Engineer: A glutamate on a helix of the bacterial GlcG protein stands out at this site, with the binder's arginine and lysine both paired to it.

The target is: MDRLTLAQASQIVGVALEAAREHGFKPMAVVVLDEAGHLKAAQREDGASMSRVDIAQGKAWASASMGVSSRALLARAKDNPTFFNALSAMNAGKFIPQTGAVVIRNEAGDVLGAVGASGGTGDEDEMICIAGVTAAGLQHG

The starting minibinder is: SIEGYDLDDPKEADKAAMKLIQEYFTNPDLSPEERAEIKEAVRRIYEKYGGKLTEITKLNARIVLKR

How does the rest fit?

Analyst: That is target Glu22. The binder's third helix lies across it and nearby helical residues, while its first helix reaches target Gln11, Val15 and the stretch from Thr134 to Gly137. Every structure and binding outcome here is computed, not measured.

Engineer: How would you classify changing binder phenylalanine 25 to tryptophan, asparagine 60 to methionine and arginine 62 to tryptophan?

Analyst: Predicted to be strongly detrimental, with no reliable bound structure. In the parent sequence, Phe25 touches target Gln11, Val15 and Ala135, Asn60 hydrogen-bonds to the Ala131 backbone, and Arg62 pairs with Glu22. Added bulk or lost charge could matter, but the mutations can't be separated.

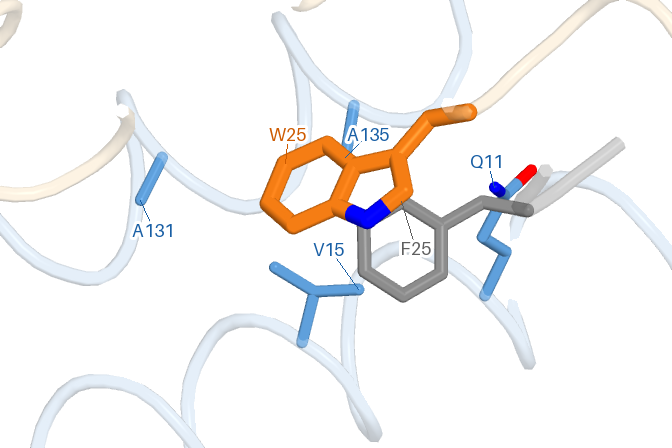
Phenylalanine 25 to tryptophan near target Gln11, Val15 and Ala135, with the old side chain gray, the new orange and target residues blue. Only one of the repeated predictions is pictured each time, with dashes for its possible hydrogen bonds; the description keeps to bonds found in a majority of the models.

Engineer: Is binder leucine 59 to threonine good or bad for binding?

Analyst: Very bad, by prediction, and the placement becomes uncertain. Leu59, in the third helix, rests against target Ala19, Glu22, His23 and Met127. Shorter, polar threonine probably can't fill that space.

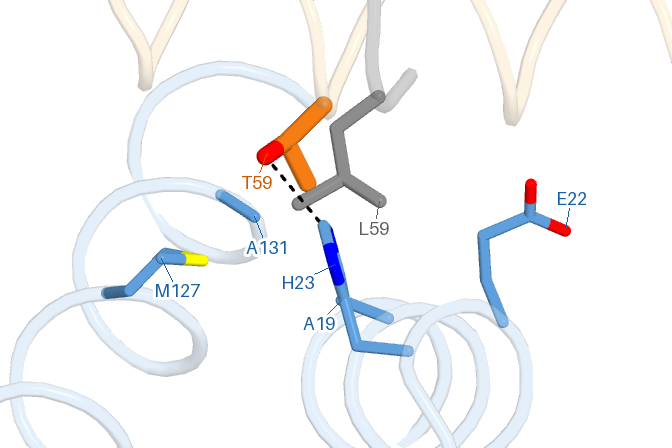
Leucine 59 to threonine near target Ala19, Glu22, His23 and Met127.

Engineer: Would binder threonine 54 to aspartate hurt how it sticks?

Analyst: No, it's predicted to help, and this mutant becomes the parent sequence. Neither residue at this loop position keeps contact with the target. Aspartate might stabilize the start of the third helix, but that is conjecture.

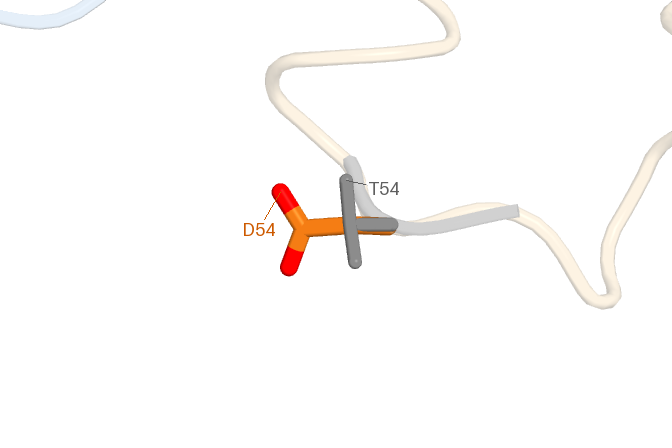
Threonine 54 to aspartate, with no target residue close enough to show.

Engineer: Would binder glutamine 22 to arginine compromise the hold?

Analyst: Yes, severely, according to the prediction. From the first helix, Gln22 hydrogen-bonds to the target's Thr134 backbone and touches Gly137. Arginine keeps only the Gly137 contact, suggesting that glutamine's length and amide suit that backbone.

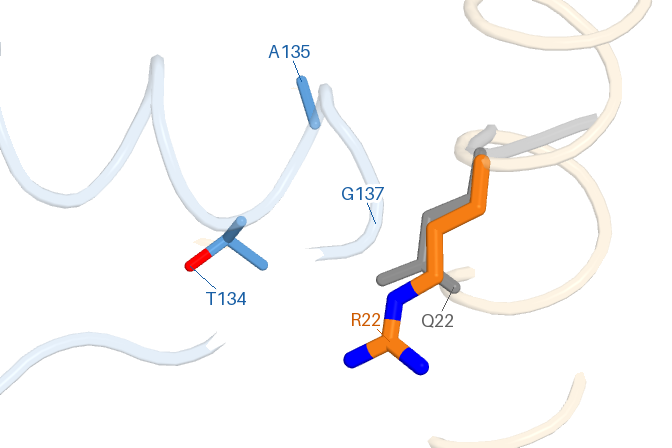
Glutamine 22 to arginine near target Thr134, Ala135 and Gly137.

Engineer: What is the effect of binder leucine 59 to alanine on affinity?

Analyst: Strongly detrimental in the model, which finds no dependable arrangement. Alanine is nonpolar and favors helices, but has little reach toward target Ala19, His23 and Met127. Together with threonine, it suggests that this position needs hydrophobic volume.

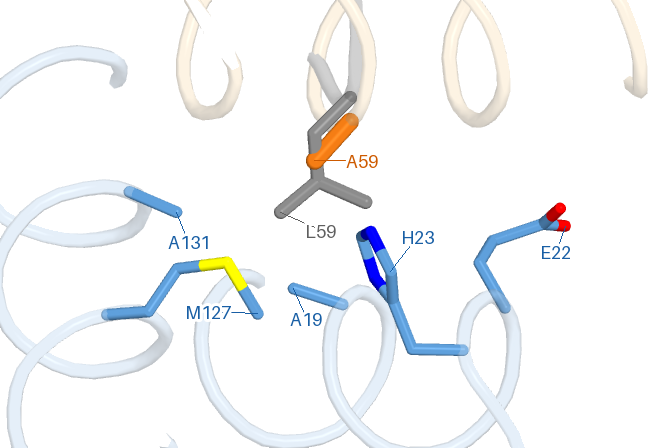
Leucine 59 to alanine near target Ala19, Glu22, His23 and Met127.

Engineer: Good or bad: binder glutamine 22 to valine?

Analyst: Bad for predicted binding, though less so than arginine. Valine also touches target Gly137, but its side chain cannot hydrogen-bond to Thr134. That shared loss plausibly hurts both mutants, with arginine's size or charge perhaps costing more.

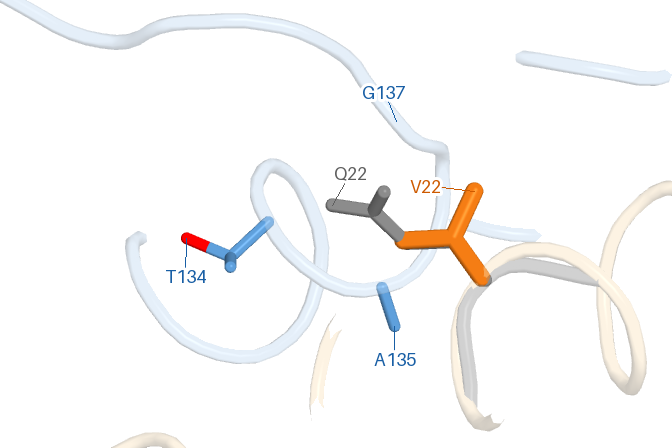
Glutamine 22 to valine near target Thr134, Ala135 and Gly137.

Engineer: Would it hurt to change binder phenylalanine 25 to tyrosine, leucine 59 to methionine and lysine 66 to arginine?

Analyst: Yes, it's predicted to hurt greatly, leaving no credible complex. Each looks conservative, yet together they alter the ring beside target Val15, the branched side chain beside Ala19 and a salt bridge to Glu22. None can be blamed individually.

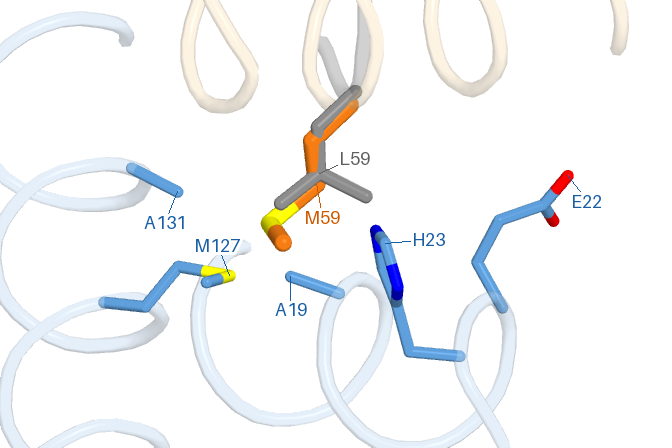
Leucine 59 to methionine near target Ala19, Glu22, His23 and Met127.

Engineer: Is binder phenylalanine 25 to leucine likely to loosen the hold?

Analyst: Yes, the computed hold weakens. Leucine retains the backbone hydrogen bond to target Gln11 and the contact with Ala135, but no longer lies against Gln11 and Val15. The broad ring apparently covers surface that leucine cannot.

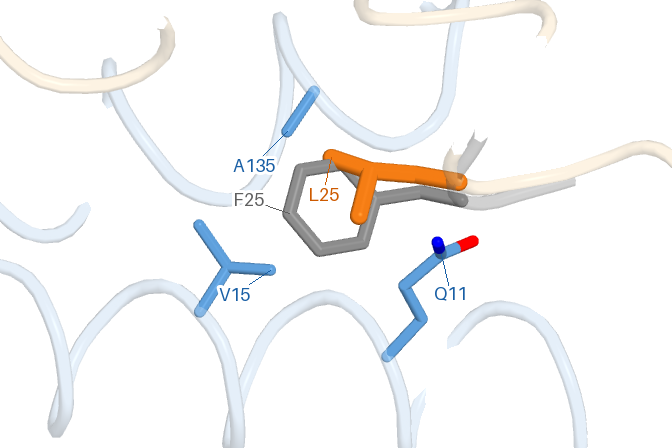
Phenylalanine 25 to leucine near target Gln11, Val15 and Ala135.

Engineer: Is binder asparagine 60 to leucine enhancing, neutral or detrimental?

Analyst: Enhancing, as modelled, so it joins Asp54 in the parent sequence. This third-helix position trades its hydrogen bond to the target's Ala131 backbone for nonpolar contact with Ala131, Thr134 and Ala135. Covering those small side chains seems worth more, even though binder Ile56 loses touch with Ala131, and Leu59 with Met127.

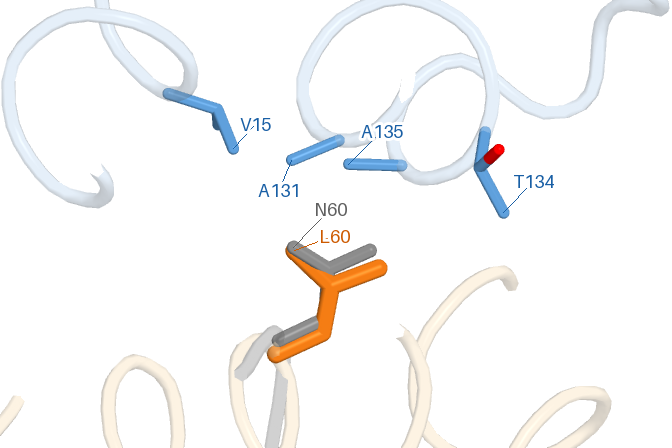
Asparagine 60 to leucine near target Ala131, Thr134 and Ala135.

Engineer: Are binder leucine 59 to proline, leucine 60 to isoleucine and arginine 67 to phenylalanine good or bad together?

Analyst: Very bad in the prediction, with no trustworthy placement. Proline could disrupt the third helix, isoleucine reshapes the side chain facing target Ala131, and phenylalanine cannot replace Arg67's salt bridge to Glu18. Their separate costs are unknown.

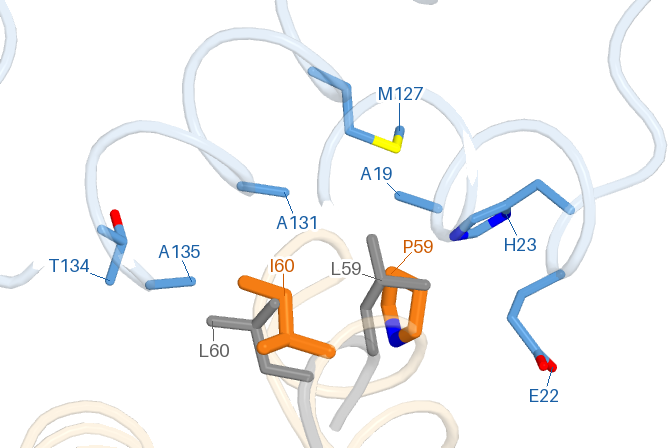
Leucine 59 to proline and leucine 60 to isoleucine near target Ala19, His23, Ala131 and Thr134.

Engineer: Would binder phenylalanine 25 to tyrosine hurt on its own?

Analyst: Yes, it's expected to hurt. Tyrosine preserves the contacts with target Gln11, Val15 and Ala135, and binder Ile56 even gains one with Met127. The contacts don't explain the decline, though the hydroxyl may be awkward to accommodate.

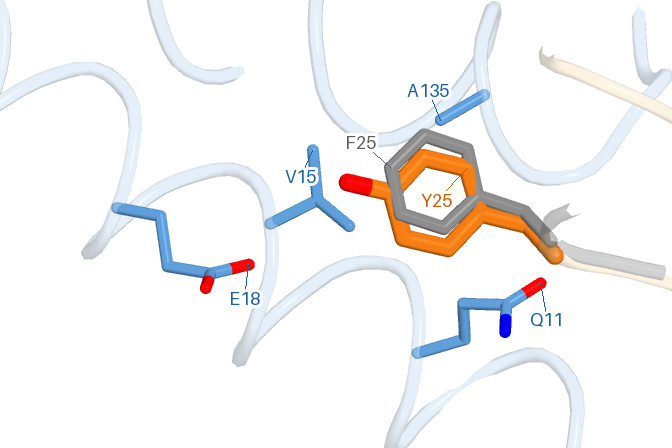
Phenylalanine 25 to tyrosine near target Gln11, Val15, Glu18 and Ala135.

Engineer: Would binder glutamine 22 to tyrosine, threonine 26 to leucine and isoleucine 56 to aspartate compromise the hold?

Analyst: Yes, the predicted hold is far poorer, and the binder's position is unresolved. The mutant replaces the amide bonded to target Thr134, enlarges the residue touching Ala136, and puts a charge where Ile56 meets Ile130 and Thr134. Any could contribute.

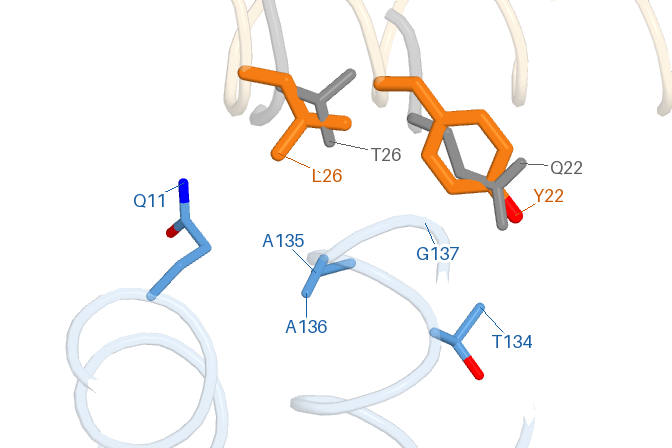
Glutamine 22 to tyrosine and threonine 26 to leucine near target Thr134, Ala136 and Gly137.

Engineer: How does binder glutamate 47 to asparagine classify?

Analyst: Neutral for computed affinity, so the parent sequence stays. This second-helix position has no lasting target contact before or after, which may be why its charge matters little.

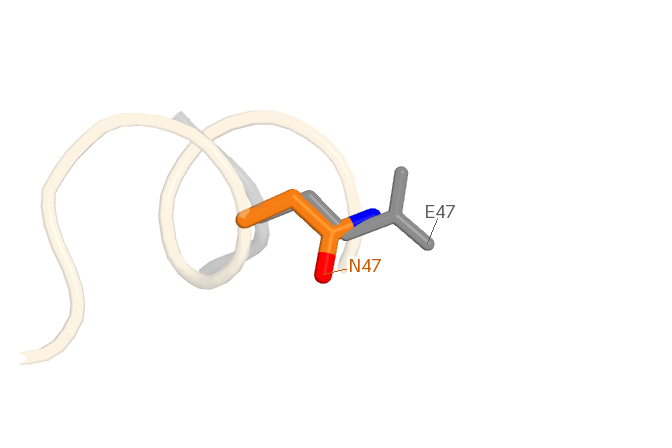
Glutamate 47 to asparagine, with no target residue within range.

Engineer: Good or bad: binder threonine 26 to isoleucine, isoleucine 63 to arginine and arginine 67 to leucine?

Analyst: Predicted to be very bad, without a convincing bound structure. In the parent sequence, Thr26 touches target Ala136, Ile63 lies against Glu18 and Ala19, and Arg67 pairs with Glu18. Swapping the charged and nonpolar roles near Glu18 may fit poorly, but Thr26 changes too.

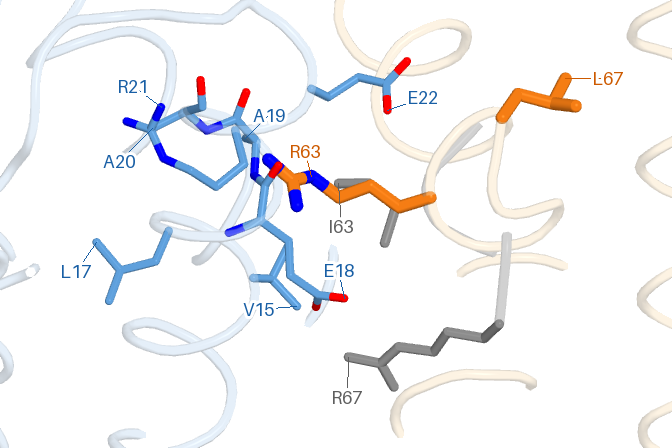
Isoleucine 63 to arginine and arginine 67 to leucine, overlaid on the parent sequence's pose near target Glu18, Ala19 and Glu22.

Engineer: Would binder glutamate 33 to alanine hurt sticking?

Analyst: No, the model suggests no real effect, and it isn't kept. Neither side chain engages the target steadily from this second-helix position.

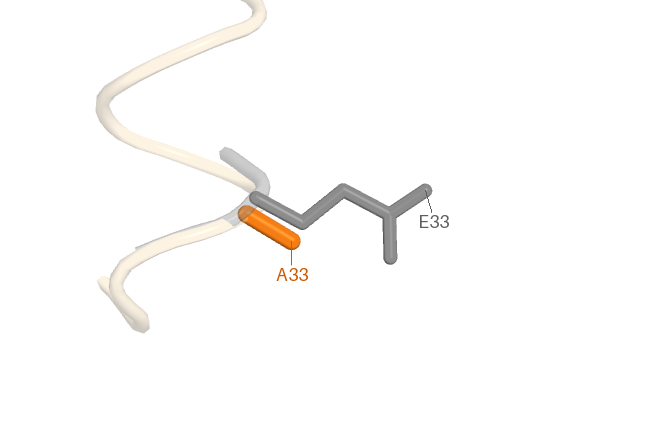
Glutamate 33 to alanine, with no target residue near enough to draw.

Engineer: Would binder tyrosine 49 to histidine, lysine 58 to arginine and leucine 65 to glutamate compromise the hold?

Analyst: Unlikely; the modelled hold tightens, and this mutant becomes the parent sequence. Position 49 is in the second helix and the others are in the third. None makes sustained target contact before or after, so the gain is unexplained and can't be assigned to one mutation.

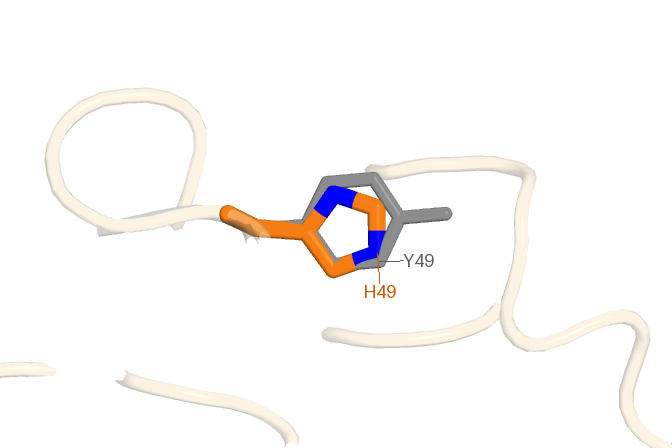
Tyrosine 49 to histidine, with no target residue close enough to appear.

Engineer: Which design comes out best overall?

Analyst: That one, carrying His49, Asp54, Arg58, Leu60 and Glu65. It is predicted to bind far better than the start, with a confidently modelled interface.

Its sequence is: SIEGYDLDDPKEADKAAMKLIQEYFTNPDLSPEERAEIKEAVRRIYEKHGGKLDEITRLLARIVEKR

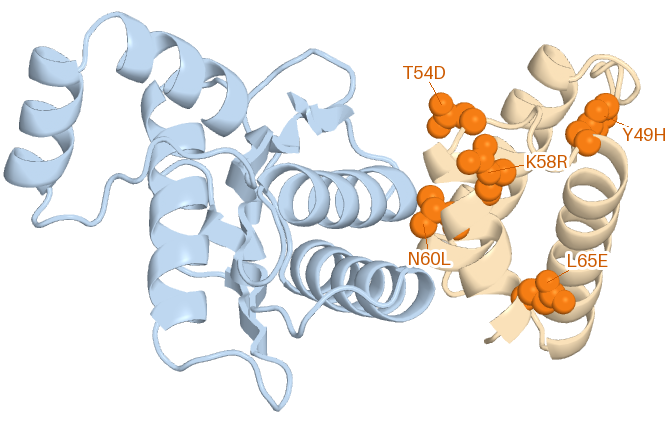
The final complex, with the target pale blue, the binder pale orange and side chains that differ from the start as orange spheres.

Engineer: So what does this target want from a binder?

Analyst: The predictions favor nonpolar coverage supported by well-placed polar groups. On the binder's first helix, that means phenylalanine at 25 against target Gln11, Val15 and Ala135, and glutamine at 22 bonding to the Thr134 backbone. On the third, it means leucine at 59 against target Ala19, Glu22 and His23, and leucine at 60 over Ala131, Thr134 and Ala135.

Binder Met18, Thr26, Ile56 and Ile63 extend the contact surface, while Arg62 and Lys66 pair with target Glu22, and Arg67 with Glu18. None of those is varied alone, so their individual importance is less certain. Mutations away from the interface can also help. The predictions argue against shrinking binder Leu59, giving up Gln22's hydrogen bond, or replacing Phe25 with leucine or even tyrosine.